Interviewer: The target is a HicB family antitoxin from Oscillospiraceae, possibly just one domain of it: MKQAYPIILTPSENGYVVYVPDLDINTEGKDLADAIDMAADAIGLWGISARDLGREIPAPSAALPVCAPPQTAAYAMVDFDTYHGDPV

The starting binder is a nanobody, numbered sequentially along its chain: QVQLVESGGGLVQAGGSLRLSCAASGRTYLIGVMGWFRQAPGKERESVAAINRKGSGTHYADSVKGRFTISRDNSKNTVYLQMNSLKPEDTAVYYCAAQLFFKGYGPEDYDYWGQGTQVTVSS

Predicted structure:
């Protein structure tokens, strides 16, 4: 089952930094599309790490976070059942 | 549970080139962002370059931009630092480091570290 996690994208010198509020993690990408892909990858990796440590995965929040320009809010999609952790 | 091993260091004359390698083993899925750091005697450890997990995003310290290139080969779980136009000021122990999730470019942000490899640039 796919899950959609809200994310916050902030422009940076190197593209975008992405924050996943429900998991309190960051990643980055060179452009918007790459940043969303990297966020989904980071969420998947969090799930693998949680399984290894016996932690539960927090459910995604229902609402997008409030943010102000230049920040953008979006969703990153992940399927923990099919995610394998292979580098892209 | 990740091991990082650097190689490729050595003595080189100013203007020369070296290629550093960092081989990762163990639970390599825990390796998100990879970085190179260096520490000269009497100085603090400083970030040199970083590359995201996909290889699509890179970061360089201003002092090495245009001279150093970070790259990765995910099939070998290896990250490289190509160092060209070397200067005596580049002399340092170079460390490979990794973090699972991006926290920043500072040494405090990285969870896994190699033992370091000496690079010496003679004038």
């Amino acid at each position: 089952m796919k899950q959609a996690y809200p994310i916050i994208l902030t422009p940076s010198e190197n593209g975008y930094v992405v924050y996943v509020p429900d998991l309190d993690i960051n990643t980055e990408g060179k452009d918007l599309a790459d940043a969303i892909d990297m966020a989904a990858d980071a969420i998947g990796l969090w799930g693998i790490s949680a399984r290894d440590l016996g932690r539960e995965i927090p459910a995604p929040s229902a609402a997008l976070p409030v943010c102000a320009p230049p920040q953008t809010a979006a969703y990153a999609m992940v399927d923990f059942d099919t995610y394998h952790g292979d580098p892209v | 549970q990740v091991q990082l091993v650097e190689s490729g260091g050595g003595l080189v004359q100013a203007g020369g080139s070296l290629r550093l390698s960092c081989a990762a083993s163990g639970r390599t899925y825990l390796i998100g962002v990879m970085g190179w750091f260096r520490q000269a005697p009497g100085k603090e450890r400083e970030s040199v370059a970083a590359i995201n997990r996909k290889g699509s995003g890179t970061h360089y310290a201003d002092s090495v931009k245009g001279r150093f290139t970070i790259s990765r080969d995910n099939s070998k779980n290896t990250v490289y630092l190509q160092m060209n136009s070397l200067k005596p000021e580049d002399t340092a122990v170079y460390y490979c480091a990794a973090q699972l999730f991006f926290k920043g470019y500072g040494p405090e942000d990285y969870d896994y570290w190699g033992q370091g490899t000496q690079v010496t640039v003679s004038s």

How does it sit?

Designer: All structures and binding outcomes here are computed, not measured. The binder's CDR3 lies against a target strand, around N26 to E28, and the neighbouring helix bearing L45 and W46. CDR2 meets that helix's acidic stretch, target D34, D37 and D41, while CDR1 reaches target D52.

Interviewer: Binder N52 in CDR2 rests on target M38, and L100 in CDR3 on target L45. If I introduce N52Y and L100R, does predicted binding go down?

Designer: Yes, it drops, and no reliable pose emerges. Added bulk or charge beside those nonpolar residues could be responsible, but the two substitutions cannot be separated here.

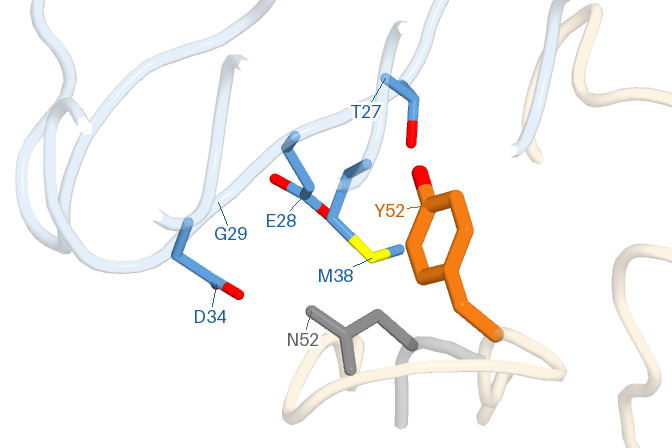
N52Y near target E28, D34 and M38, with the old side chain gray, the new one orange and target residues blue. Here and below, any dashes link polar atoms that lie close in one sampled model; the discussion ignores those that don't recur across predictions.

Interviewer: Consider G57I, at a CDR2 glycine with no steady target contact. Does it raise, lower or preserve predicted binding?

Designer: Raises it, making this the best design so far. Isoleucine lies against target E28, G29 and K30. Covering that surface probably outweighs the loss of packing by binder N52 on target M38 and binder R53 on target P87.

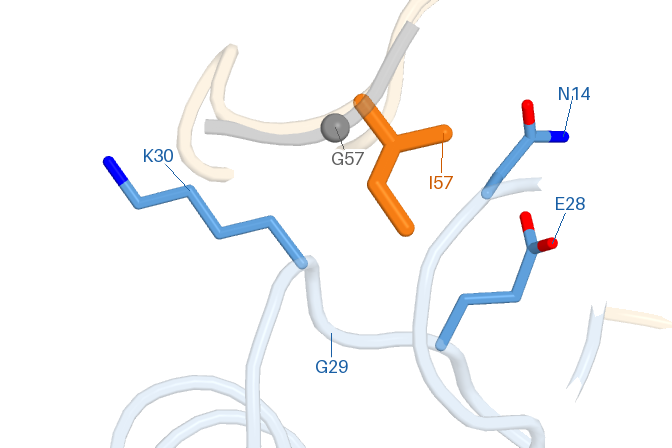
G57I beside target N14, E28, G29 and K30.

Interviewer: Binder K54 in CDR2 forms salt bridges with target D34 and D37 and touches M38 and V88. Should the K54R mutant bind worse than the best design so far?

Designer: No, it should bind about the same, so lysine stays. Arginine keeps the positive charge and the same partners, apparently adding little.

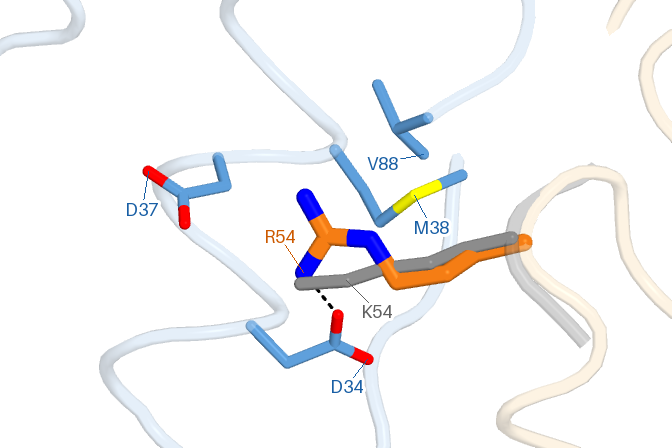
K54R with target D34, D37, M38 and V88.

Interviewer: Binder R53 in CDR2 pairs with target D41, touches L45 and hydrogen-bonds to the G85 and D86 backbone. Binder F101 in CDR3 nestles among target I25, A42, L45 and W46. With R53W and F101M, does predicted binding fall?

Designer: Yes, sharply, and the pose becomes uncertain. The mutant gives up both a charge pair and an aromatic ring, and either loss could matter.

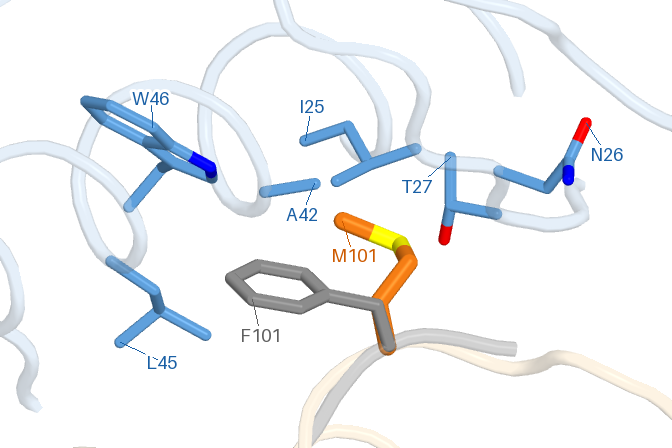
F101M, with the mutant laid onto the earlier design's pose, near target I25, A42, L45 and W46.

Interviewer: Take L100D with F101I. Binder L100 now only grazes target L45, while F101 occupies that nonpolar pocket. What happens to predicted binding?

Designer: It goes down. Aspartate finds no steady partner, and isoleucine reaches only target I25. Binder H59 gains a hydrogen bond to target N14, which seems too little to replace the lost packing.

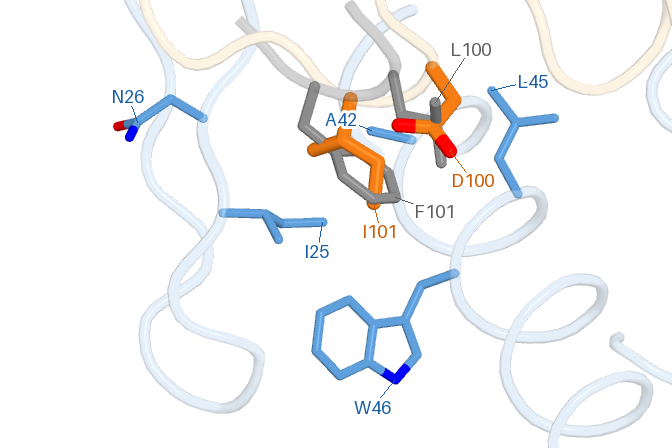
F101I and L100D near target I25, A42, L45 and W46.

Interviewer: Should R53P with F101Y, again changing the partner of target D41 and the pocket ring, bind worse?

Designer: Yes, it is predicted to be far worse, with no dependable pose. Proline cannot form the salt bridge, and tyrosine brings a hydroxyl to a nonpolar site. Neither can be blamed individually.

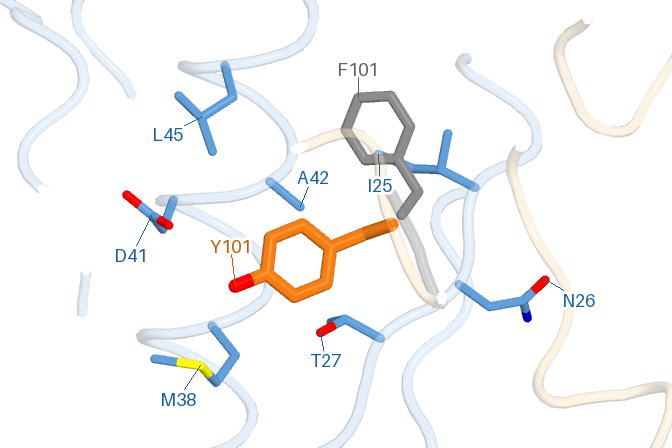
F101Y near target I25, M38, A42 and L45.

Interviewer: Binder G32 in CDR1 has no steady target contact. Does G32A reduce predicted binding?

Designer: Yes, it does. Alanine makes no contact either, but binder K54 loses target V88 and framework N74 loses target P87. The extra methyl may shift the loops, though local contacts offer no explanation.

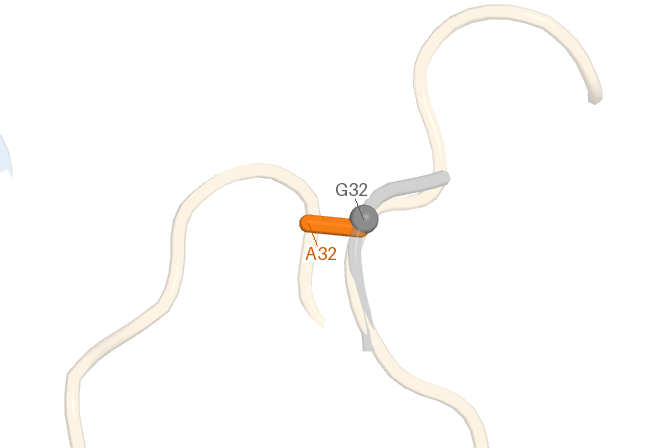
G32A, with no target residue close enough to be drawn.

Interviewer: Consider N52T alone, where the asparagine now just brushes target E28, D34 and M38. Is predicted binding raised, lowered or preserved?

Designer: Lowered, and the binder has no convincing placement. Such light contacts hardly explain that. Asparagine may help shape CDR2.

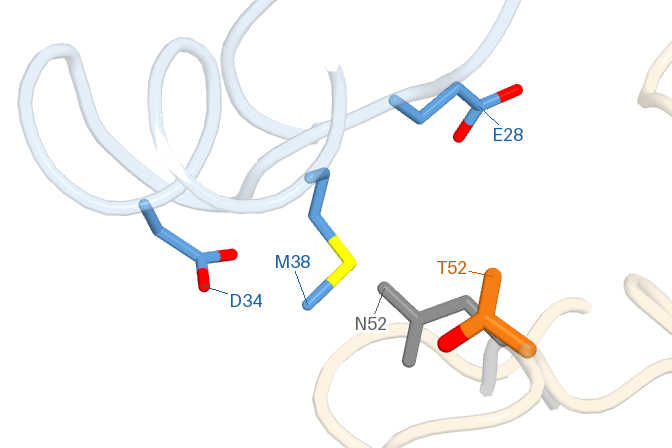
N52T near target E28, D34 and M38.

Interviewer: Should R53W by itself, replacing the arginine that holds target D41 and the G85 and D86 backbone, bind worse?

Designer: Yes, the prediction is worse and the pose unsettled. Tryptophan lacks the charge and likely cannot reproduce arginine's spread of hydrogen bonds.

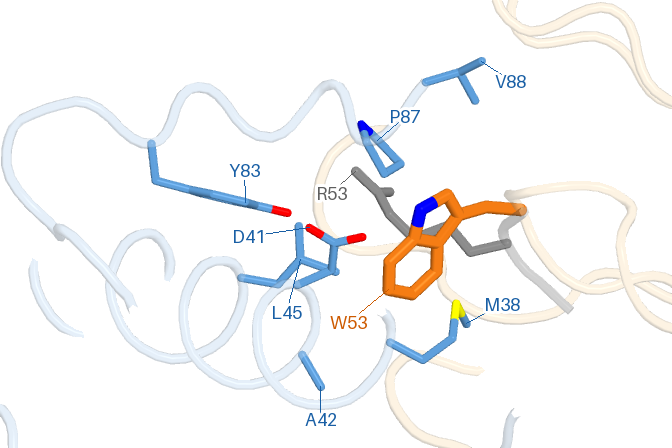
R53W near target D41, L45, Y83 and P87.

Interviewer: If I put F101K into the pocket of target I25, A42, L45 and W46, does predicted binding go down?

Designer: Yes, steeply, with no trustworthy pose. Burying a charge among nonpolar side chains is probably costly, as is losing the ring.

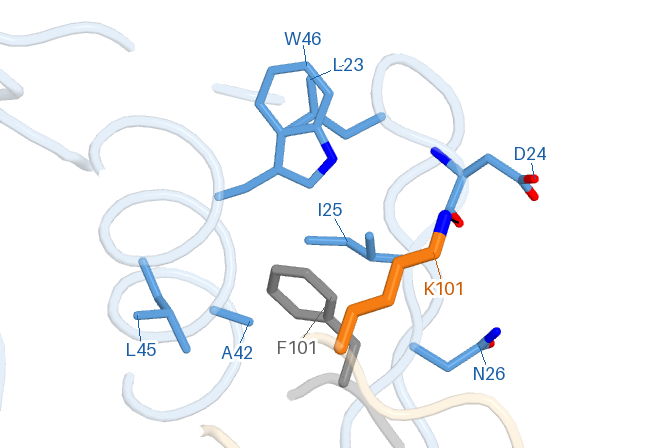
F101K near target I25, A42, L45 and W46.

Interviewer: Next is L100M, at the leucine that skims target L45. Which way does predicted binding move?

Designer: Strongly up, and this becomes the best design so far. Methionine settles onto target L45, and binder Y29 in CDR1 gains contact with target S49. A flexible, unbranched nonpolar chain probably fits this helix face more closely.

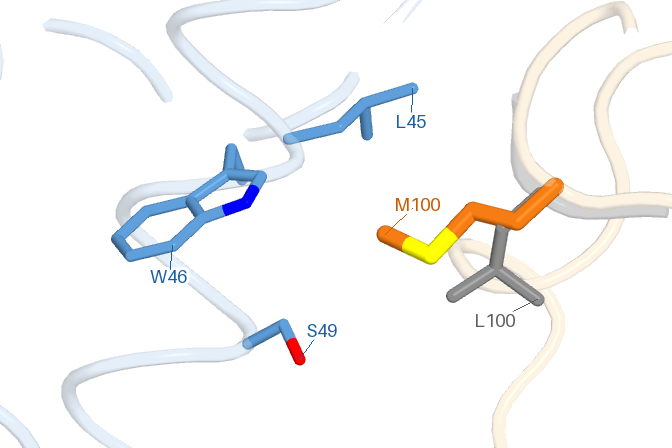
L100M beside target L45, W46 and S49.

Interviewer: Should F101Q, replacing the ring that sits against target I25, A42, L45 and W46, bind worse than that design?

Designer: Yes, far worse in the prediction. Glutamine touches only target I25, and binder M100 comes off target L45. Even an uncharged polar group seems a poor replacement for the ring.

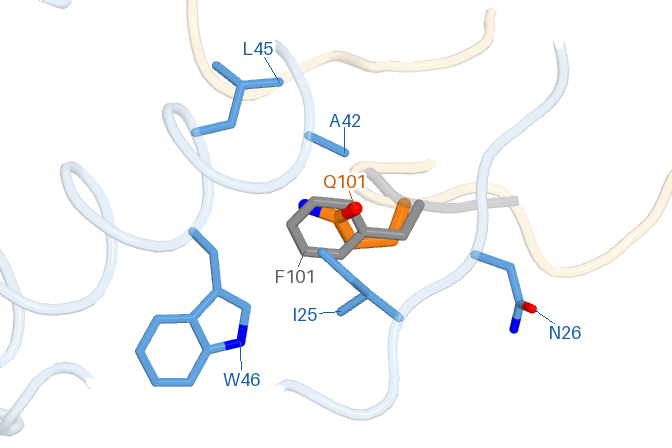
F101Q near target I25, A42, L45 and W46.

Interviewer: Binder T58 in CDR2 lightly touches target N14. Binder F102 in CDR3 covers target V17 and N26 to E28, with a backbone hydrogen bond to N26. Do T58N and F102Q together lower predicted binding?

Designer: Yes, greatly. Glutamine keeps the backbone bond but packs only on target T27, and binder N58 has no steady contact. Lost coverage of the strand is a plausible cause, though neither substitution is isolated.

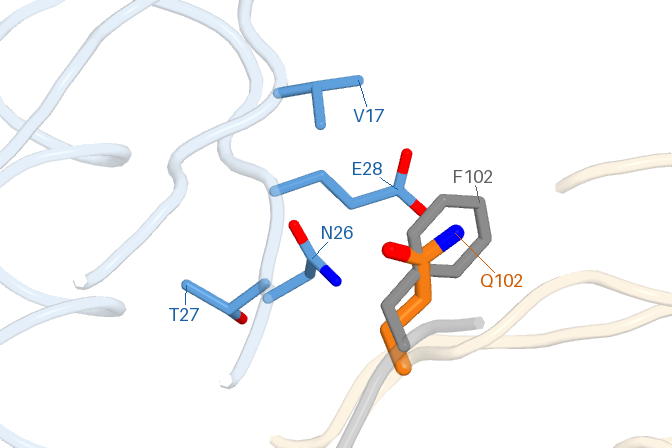
F102Q beside target V17, N26, T27 and E28.

Interviewer: Consider M100R, replacing the methionine on target L45. What is the predicted effect?

Designer: Weaker binding. Arginine hydrogen-bonds to target S49 but no longer packs on L45, suggesting that close nonpolar contact is worth more here.

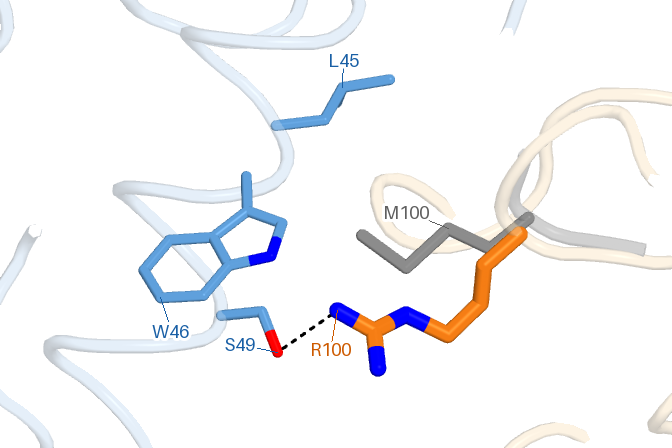
M100R near target L45, W46 and S49.

Interviewer: Binder I57 now lies against target N14, E28, G29 and K30. Should I57R bind worse?

Designer: Yes, it is expected to be much worse. Arginine retains most of the packing and adds a salt bridge to target E28 and a hydrogen bond to S12, so the contacts don't explain the drop. Perhaps its charge is unwelcome beside target K30.

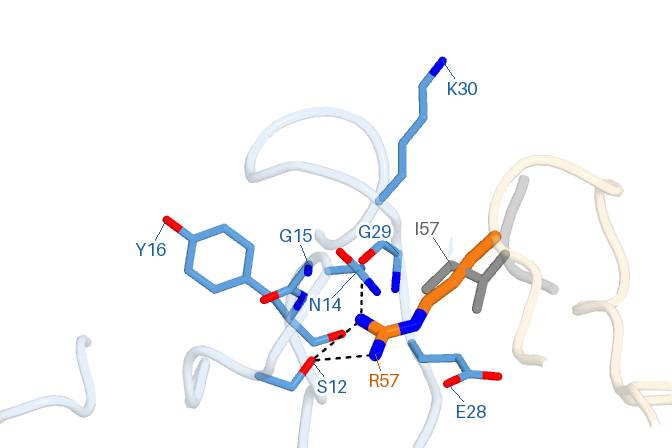
I57R near target S12, E28, G29 and K30.

Interviewer: Binder K54 currently pairs with target D34 and touches M38 and V88. If I introduce K54S, does predicted binding go down?

Designer: No, it holds steady, and the substitution isn't kept. Serine retains only the contact with target M38, so the lysine's salt bridge apparently contributes little overall.

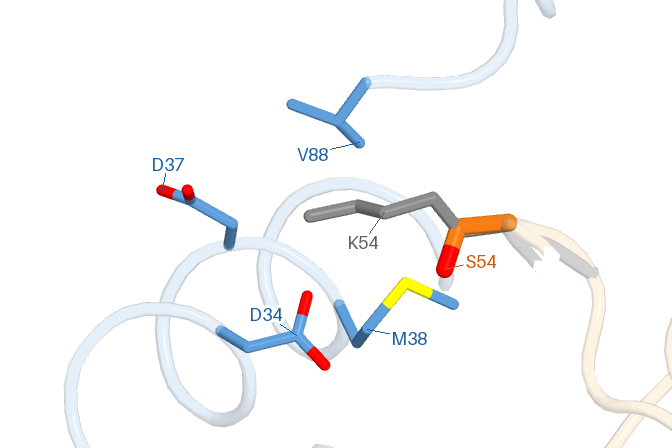
K54S near target D34, D37, M38 and V88.

Interviewer: Consider S56T in CDR2, where serine touches target K30 and hydrogen-bonds to D34. Does it raise, lower or preserve predicted binding?

Designer: Preserves it, and serine stays. Threonine keeps both interactions and adds some packing on target D34. The shared hydroxyl likely makes them interchangeable.

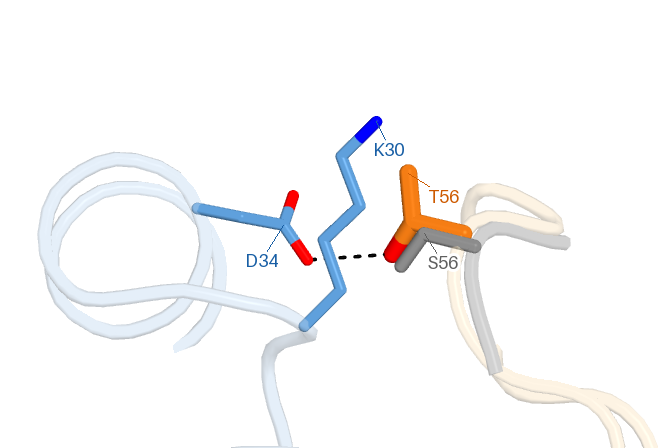
S56T beside target K30 and D34.

Interviewer: Binder I31 in CDR1 has no steady target contact, while K54 meets target D34, M38 and V88. Should I31T with K54R bind worse?

Designer: No, it should bind better, and it becomes the best design so far. Arginine bridges target D34 and D37 and hydrogen-bonds to the V88 backbone, while threonine stays off the target. K54R alone was neutral in an earlier design, so neither substitution can claim the gain.

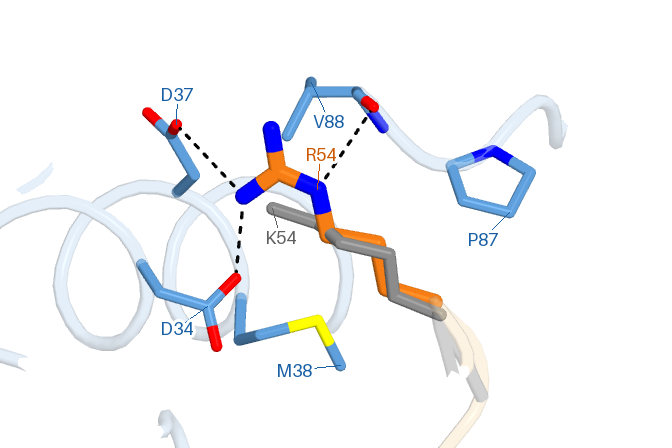
K54R with target D34, D37, M38 and V88.

Interviewer: Binder F101 now contacts target I25, A42 and W46. With F101L, does predicted binding go down?

Designer: Yes, by a lot. Leucine touches all three and target L45 too, so the contacts alone don't account for it. The larger, flat ring probably fills the pocket better.

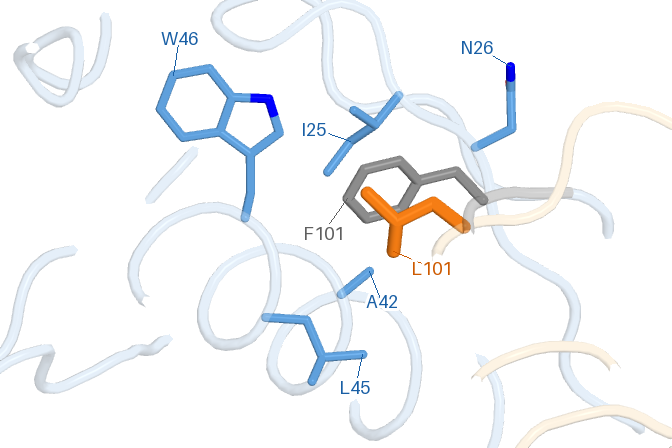
F101L among target I25, A42, L45 and W46.

Interviewer: Which design comes out best overall?

Designer: The one carrying I31T, K54R, G57I and L100M, with a confidently modelled interface and far better predicted binding than the start: QVQLVESGGGLVQAGGSLRLSCAASGRTYLTGVMGWFRQAPGKERESVAAINRRGSITHYADSVKGRFTISRDNSKNTVYLQMNSLKPEDTAVYYCAAQMFFKGYGPEDYDYWGQGTQVTVSS

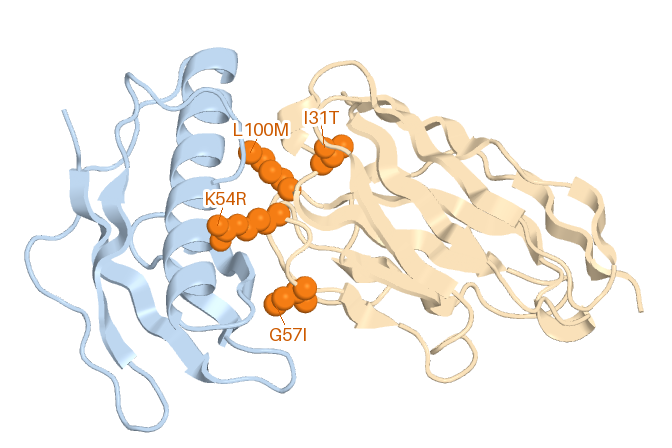
The final complex, target pale blue and binder pale orange, with side chains that differ from the start as orange spheres.

Interviewer: So what does this target want from a binder?

Designer: The predictions favor phenylalanine at binder position 101, against target I25, A42 and W46, with methionine at 100 on target L45 and isoleucine at 57 over target E28 to K30. They favor arginine at 53 for target D41 and, less certainly, phenylalanine at 102 along the target strand.

Binder position 54 is tolerant, with arginine in the best design, and 56 accepts serine or threonine. Asparagine 52 and glycine 32 are best left alone. The predictions argue against arginine at 57 or 100 and against polar or smaller side chains at 101. At those three positions, a close nonpolar fit appears to matter more than extra polar bonds.